Designing a helical minibinder against a pneumococcal VaFE repeat protein

A protein surface made of β-strands and polar loops poses a chemical problem: a binder must cover its few nonpolar groups without stranding the charges and hydrogen-bonding groups around them. The site considered here, on the VaFE repeat-containing surface-anchored protein of Streptococcus pneumoniae, has valine, alanine and threonine interspersed with lysine, glutamate and aspartate. All structures and binding outcomes described below come from computation, not from measurement.

Target sequence: AESEKEIDFKEGKEKHKVEHKDKDDKAQTVVVTKEKPTKPSGKLATTVEVDGTKADAQKELELSVATDKVTKTVKDTVVYENLLAGETYKLTGQLMKITADKEEEVATKETTFVADASGNGTTSLEFEDVSLEAGVKYVVYETAESEKEIDFKEGKEKHKVEHKDKDDKAQTVVVRARSTRSSL

Starting binder sequence: QEEEEEELERLARMWQALMDLLERNPGDSSIVRRAIRIPERLNRAQRRQRRRREREARRRRRRRQ

Predicted starting complex, target first:
């Protein structure tokens, strides 16, 4: 018992007897750095905007054009939840032309962002000066992928979250020819 | 029927209000958590409503021919 008391006094920088605090700091630091995180499920929700008008989740953004096509800038605002706080992500947006039989990528853009300290936040990207055709439906697909591989409990990989839903009205632009009142 | 339409309208208004709030508070977790689920909820509800209308239309055609 008395030898254990002497051990208790071995610590401290020049405080040779209360070195206990130094050992506690190091031991706690080592324990924390050994734990692998669990991969978060992550989620994206988005809305597109043209000329200051946003799509909403109930109706697609509709553009009325007098010609066969129009040049517009399409802004894509991305709300993210449960990403890895402080990690840098690459956000890739794909502007997709959707028809009954196929999906065709007509533009792509990339940007980087640092996930907010909470892992929840917003970011955006813009498809500048894209040609949008009358009678066509466009949807923006999004992928967010961490720049670094993370050593998760599930394995070492980049964290990747996608939002690719051709039926999501908040990320859809429908272009209609303006001429008469209706076009059944 | 009428209650479903009112709920869809309420959700759409909530989405717009939350997106406006996020423009002013881009990192606010409570606003993000509320907003993130709304488009998916609306899309699912709209698909259910569409399927229900289609079934009812088929029933009416069979009764009338």
């Amino acid at each position: 018992a008395e030898s254990e008391k002497e051990i208790d006094f071995k610590e401290g920088k020049e405080k040779h007897k209360v070195e206990h605090k130094d050992k506690d700091d190091k031991a706690q630091t080592v324990v924390v750095t050994k734990e692998k995180p669990t991969k978060p499920s992550g989620k994206l929700a988005t809305t597109v905007e043209v000329d200051g008008t946003k799509a909403d989740a109930q109706k697609e953004l509709e553009l009325s054009v007098a010609t066969d096509k129009v040049t517009k800038t399409v802004k894509d605002t991305v709300v993210y939840e449960n990403l890895l706080a402080g990690e840098t992500y690459k956000l890739t947006g794909q502007l997709m032309k959707i028809t009954a039989d196929k999906e065709e990528e007509v533009a792509t853009k990339e940007t980087t962002f640092v996930a907010d300290a909470s892992g929840n936040g917003t970011t955006s990207l813009e498809f500048e000066d894209v040609s949008l055709e009358a009678g066509v439906k466009y949807v923006v697909y999004e992928t967010a992928e961490s720049e670094k591989e993370i050593d998760f409990k599930e394995g070492k990989e980049k964290h990747k979250v996608e939002h690719k839903d051709k039926d999501d009205k908040a990320q859809t632009v429908v272009v209609r020819a303006r001429s008469t009142r209706s076009s059944l | 029927q009428e209650e479903e339409e009112e709920e869809l309208e309420r959700l759409a208004r909530m989405w717009q209000a939350l997106m406006d709030l996020l423009e002013r508070n881009p990192g606010d977790s409570s606003i993000v958590r509320r907003a993130i689920r709304i488009p998916e909820r609306l899309n699912r509800a709209q698909r259910r409503q569409r399927r229900r209308r289609e079934r009812e239309a088929r029933r009416r055609r069979r009764r009338r021919q």

The 65-residue binder presents two helices joined by a loop. On helix 1, W15 rests against target T46, T47 and D56, while M19 and L22 meet target V79. The backbone at loop residue P26 hydrogen-bonds to target T122. Helix 2 lays V32 and I36 across the target's strands and extends toward its loops. Mutations always refer to the binder, and each mutant is compared with the working design, the best sequence so far.

1. V32L + I36K + Q46D greatly reduces predicted binding. In the working design, V32 and I36 both lie against target V79 and E81, and Q46 hydrogen-bonds to the backbone of target Q58. The mutant has no reliable bound structure, so its new contacts are unknown. It enlarges one packed side chain, charges another and shortens the third, and the comparison cannot separate these effects.

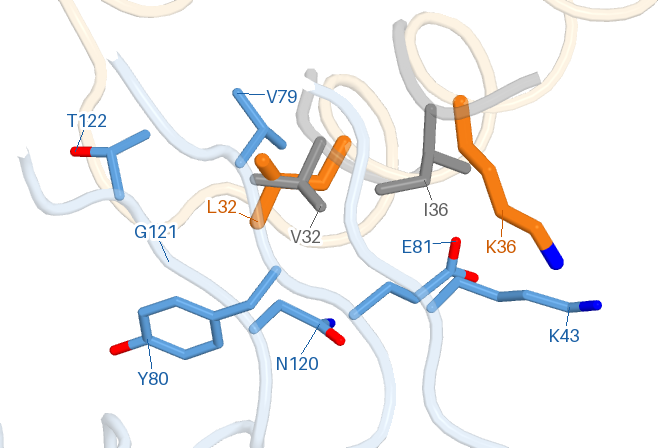
I36K and V32L near target K43, V79, E81 and N120, with old side chains in gray, new ones in orange and target residues in blue. Dashes in these pictures mark polar contacts in a single prediction; the discussion ignores those that don't recur across predictions.

2. With L22H + V32T, the modelled interaction gets much weaker. Binder L22 normally touches target V79 and T122, and V32 covers target V79, E81, N120 and G121. Threonine has nearly the shape of valine but replaces a methyl with a hydroxyl, and histidine introduces a polar ring. No convincing complex emerges. A plausible reading is that polar groups are poorly accommodated around target V79, although either mutation could be responsible.

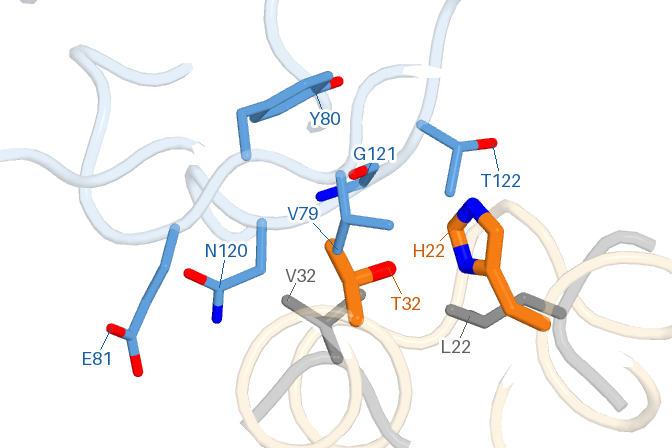
V32T and L22H laid onto the earlier design's pose, beside target V79, E81, N120 and T122.

3. I36K alone is predicted to be very harmful. The isoleucine spans target K43, L44, A45, V79, Y80 and E81, and without it the binder's placement becomes uncertain. Lysine could in principle pair with target E81, but it probably fills this space less well and brings a charge to a patch that includes target K43. This one mutation would be enough to account for the loss in mutant 1.

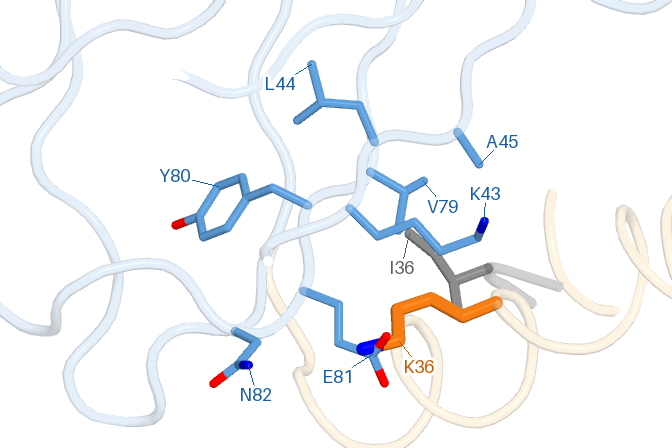
I36K laid onto the earlier design's pose, among target K43, L44, A45, V79, Y80 and E81.

4. Computed binding goes down sharply with L22F. Phenylalanine keeps the hydrophobic character of the leucine that meets target V79 and T122, yet the mutant cannot be positioned with any certainty. Together with L22H, this suggests that shape matters here: a flat, rigid ring may not fit where a branched aliphatic chain does.

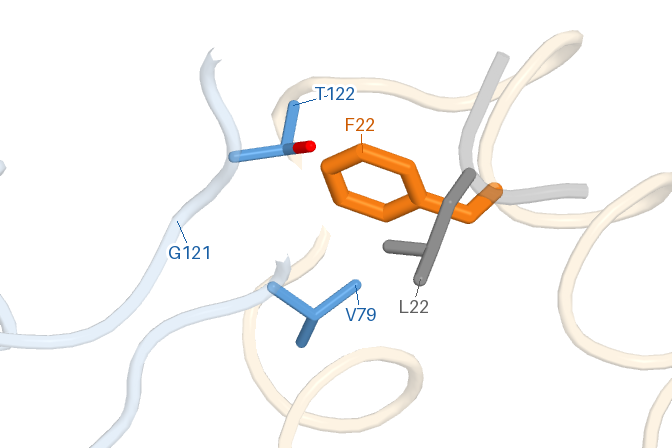
L22F beside target V79, G121 and T122.

5. N43R leaves predicted binding essentially unchanged. Binder N43 only grazes the acidic target residues D165, D167 and D168. Arginine looks complementary to them, but it merely brushes target D168 and forms no salt bridge. Elsewhere, binder M19 gains contact with target T47, while binder A12, S29 and V32 lose packing against target Q58, N120 and E81, respectively. An opposite charge nearby does not guarantee an ion pair, and the mutation is not kept.

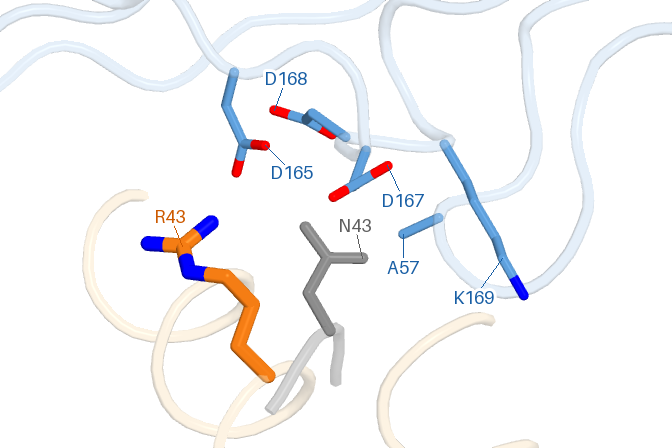
N43R near target D165, D167, D168 and K169.

6. S29P + L42M + Q46L is predicted to do great harm. Binder S29 hydrogen-bonds to target S118 and N120, L42 rests on target A57, and Q46 bonds to the backbone of target Q58. Neither proline nor leucine can make side-chain hydrogen bonds, so the mutant gives up polar anchors at both ends of the contact made by helix 2. That may explain why no dependable complex forms in the model, but the share of each mutation is unknown.

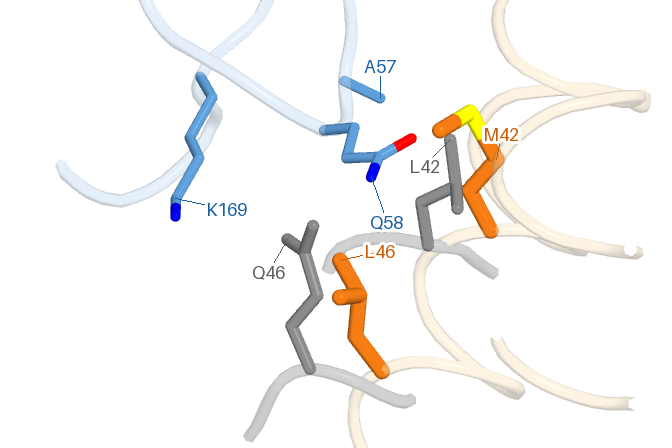
L42M and Q46L near target A57, Q58 and K169.

7. Predicted binding is strongly reduced by E9F + R33I + L42N. Two of these positions are peripheral: binder E9 skims target Q58, and R33 skims target E81 and N120. Only L42 makes a firm contact, with the methyl group of target A57. The mutant removes a positive charge near target E81 and offers target A57 a polar amide. Either change might contribute, but its bound geometry is too uncertain to tell.

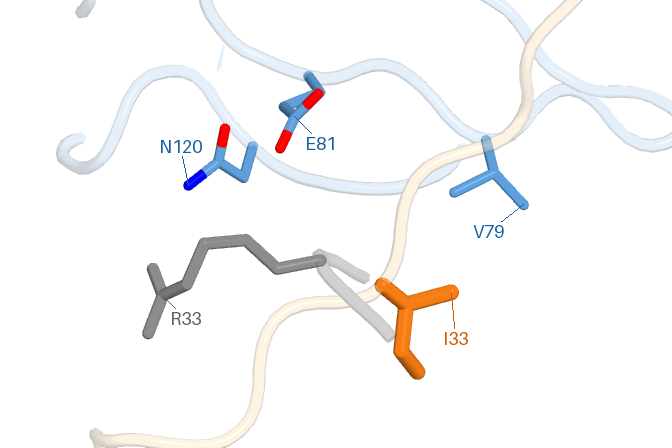
R33I laid onto the earlier design's pose, near target V79, E81 and N120.

8. V32L + E40D makes the modelled interaction far weaker. Both mutations are conservative, yet the binder loses its well-defined placement. Leucine adds a carbon where valine already fits against target V79, E81, N120 and G121, and aspartate shortens the side chain that forms a salt bridge with target K43. Crowding at one position and insufficient reach at the other are both reasonable explanations. V32L also appears in mutant 1, but in neither case alone.

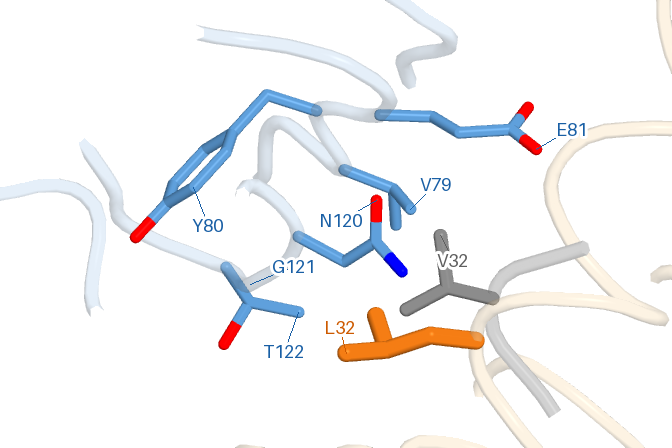
V32L beside target V79, Y80, E81, N120 and G121.

9. Q16K + N43D is predicted to be harmless, though no help. Lysine 16 retains the glutamine's packing on target D56 and adds a salt bridge to it, while aspartate 43 makes no steady contact with the target. Helix 1 gains contacts with target T47, K54 and D56, and helix 2 loses some with target N120 and E81. The new ion pair may be worth little so close to water, or the losses may offset it. The working design stays as it is.

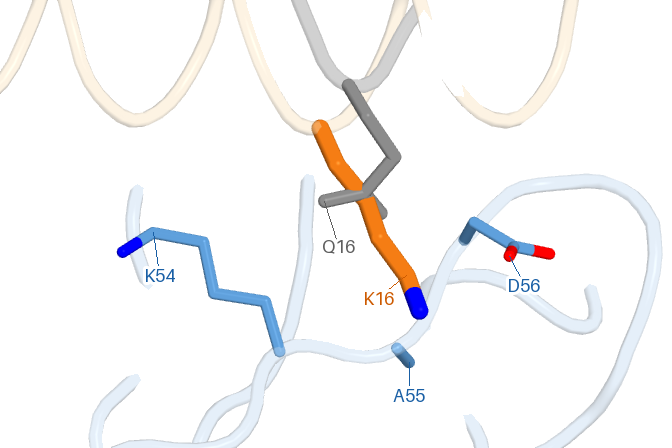
Q16K beside target K54, A55 and D56.

10. Computed binding goes down with M19Q. Methionine at this position on helix 1 touches target V79, and the glutamine mutant has no trustworthy bound arrangement. The two side chains are similar in length, so the likely cause is polarity: an amide is costly to remove from water when it faces a nonpolar partner.

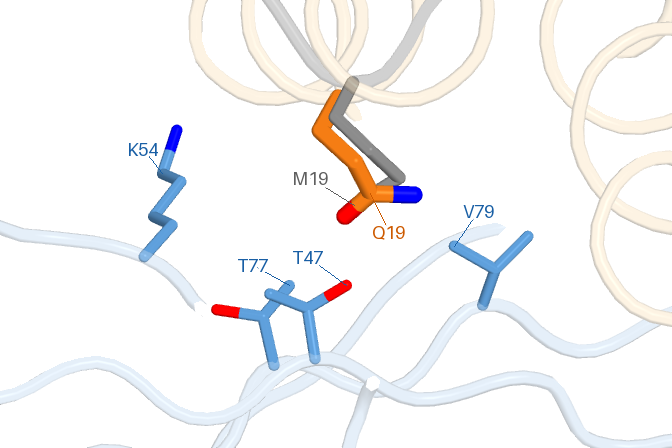
M19Q near target T47, K54, T77 and V79.

11. With E9Q + G27K + I36D, predicted binding is severely reduced. Binder E9 and the loop residue G27 have only fleeting contacts, the latter near target N120 and G121, whereas I36 is extensively packed. Aspartate would put a short, negatively charged side chain against target V79 and close to target E81. The mutant's contacts cannot be established, but given I36K, position 36 is the leading suspect.

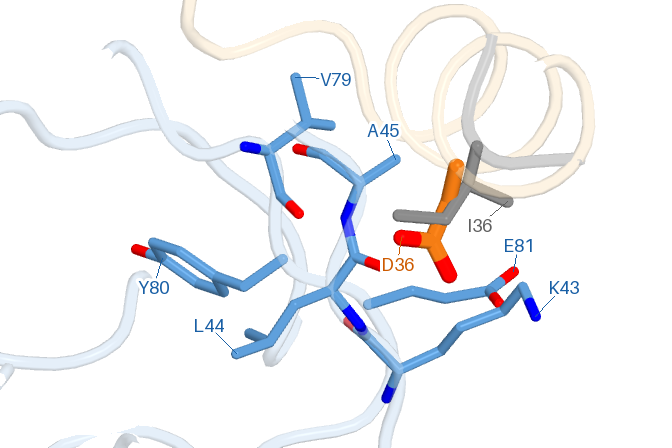
I36D laid onto the earlier design's pose, among target K43, A45, V79, Y80 and E81.

12. E5I + L8F + L42M is predicted to be harmful. Binder E5 and L8, early in helix 1, hardly reach target Q58, and L42 lies on target A57. The added hydrophobic bulk yields no credible complex. Methionine is more flexible than leucine and might cover target A57 less well, but the original contacts offer no clear explanation.

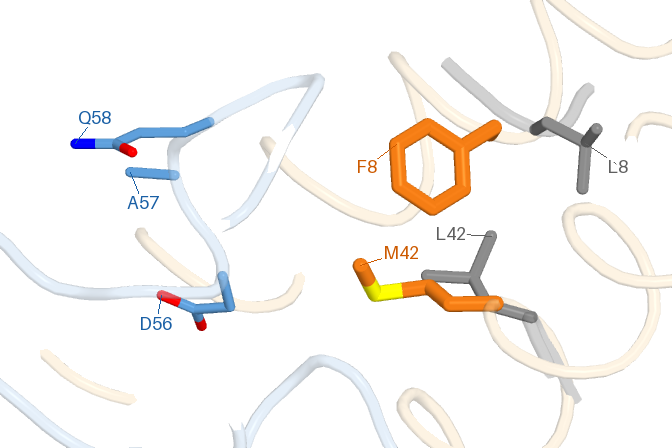
L42M and L8F near target D56, A57 and Q58.

13. The modelled interaction becomes much weaker with P26M + Q46E, and its geometry is left unresolved. Binder P26 makes backbone hydrogen bonds with target T122. Methionine could in principle do the same, but it lacks the ring that probably holds the loop in shape. Glutamate, unlike Q46, has no side-chain donor to offer the backbone of target Q58. Either loss could matter.

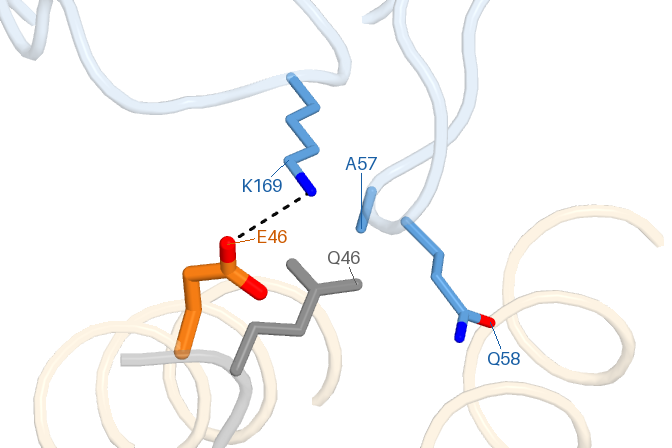
Q46E near target A57, Q58 and K169.

14. Q46N improves predicted binding. The amide is retained on a side chain one carbon shorter, and its hydrogen bond moves from the backbone of target Q58 to that of target A57. It also packs against target K169. Nearby, binder N43 now hydrogen-bonds to target D168 and binder R47 forms a salt bridge with target D165, although I36 loses contact with target L44 and A45. The shorter amide appears to let this part of helix 2 settle against the acidic loop. This mutant becomes the working design.

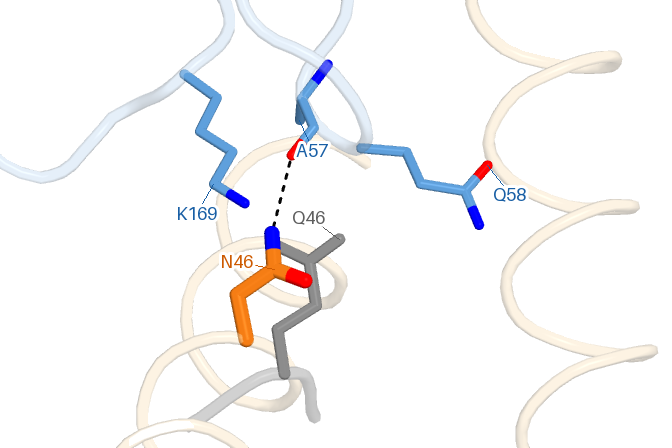
Q46N beside target A57, Q58 and K169.

15. Computed binding goes up with Q16M + G27N. In the working design, Q16 touches target D56 and hydrogen-bonds to the backbone of target A55. Methionine gives up that bond but packs on both target K54 and D56, perhaps using the nonpolar stem of the lysine. Asparagine 27, like the glycine before it, makes only glancing contacts. Binder I36 regains target L44 and A45, while A12 loses target Q58 and L22 loses target T122. Position 16 shows the clearer local change, but the gain belongs to the pair, and both mutations are carried forward.

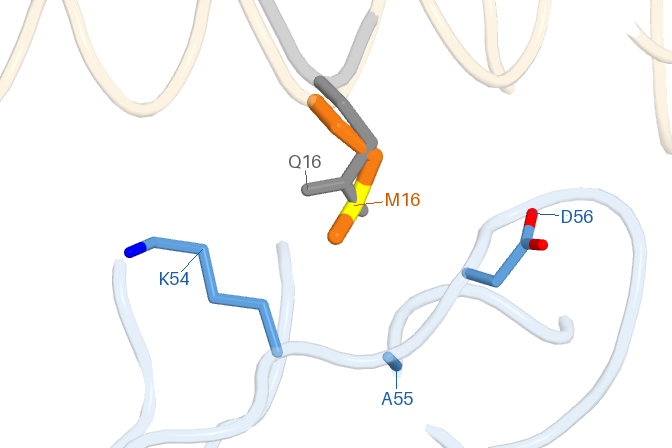
Q16M beside target K54, A55 and D56.

16. A12G + M19L + P39K is predicted to be helpful. Binder P39 scarcely reaches target A45 and D168, whereas lysine lays its stem on target A45 and A57 and forms a salt bridge with target D168. Removing a proline may also ease strain in helix 2. Leucine 19 remains nonpolar but touches only target T47, where methionine had by now reached target T47, K54, T77 and V79. Glycine 12 is as peripheral as the alanine. Among other shifts, binder L22 regains target T122, V32 packs on target E81, and I36 loses target L44 and Y80. The lysine is an attractive explanation, but it is not tested alone. All three mutations join the working design.

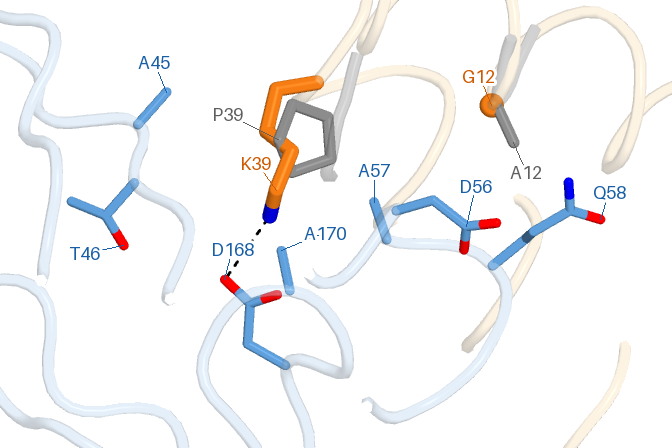
P39K and A12G near target A45, D56, A57, Q58 and D168.

17. With G12S, predicted binding is about the same. Glycine only skirts target D56 and Q58, and serine adds a hydrogen bond to the backbone of target D56. At this edge of the interface, the bond probably just replaces one with water. The working design keeps its glycine.

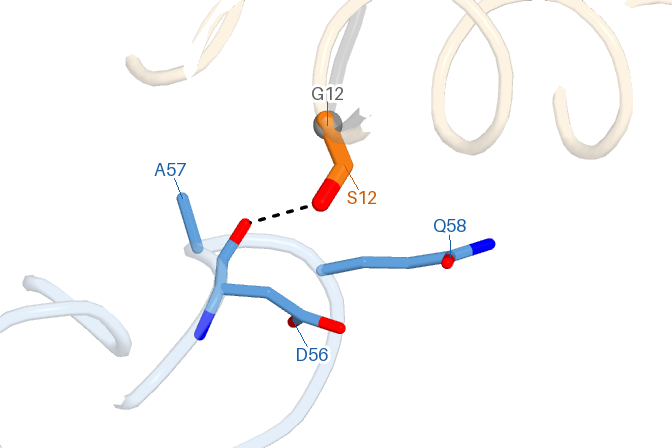
G12S near target D56, A57 and Q58.

The best design is therefore mutant 16, which carries A12G + Q16M + M19L + G27N + P39K + Q46N. Its predicted binding is greatly improved over the start, and its interface is modelled with confidence.

Final binder sequence: QEEEEEELERLGRMWMALLDLLERNPNDSSIVRRAIRIKERLNRANRRQRRRREREARRRRRRRQ

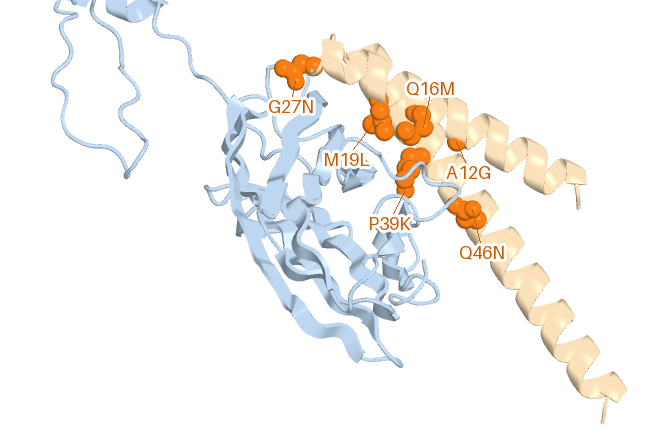
The whole final complex, with the target in pale blue, the binder in pale orange and the side chains that differ from the start as orange spheres.

The predictions favor a binder that covers target V79 and its neighbors with closely fitted aliphatic side chains: L22, V32 and I36. Beside these, W15, M16 and a nonpolar residue at 19 cover the region of target T47, K54 and D56, and L42 meets target A57. Single mutations argue against lysine at 36, phenylalanine at 22 and glutamine at 19. The case for keeping V32, L42 and the loop's P26 rests on combined mutations and is less certain.

Around this core, the models favor polar groups of suitable reach, most clearly asparagine at 46 for the backbone of target A57. The best design also keeps S29 bonded to target S118 and N120, and pairs binder E23, R37, K39, E40 and R50 with target K54, E81, D168, K43 and D167, respectively. Simply adding a charge at 43 or a hydrogen bond at 12 brings no predicted gain. The changes most to be avoided are those that bring charge, polarity or extra bulk into the patch around target V79.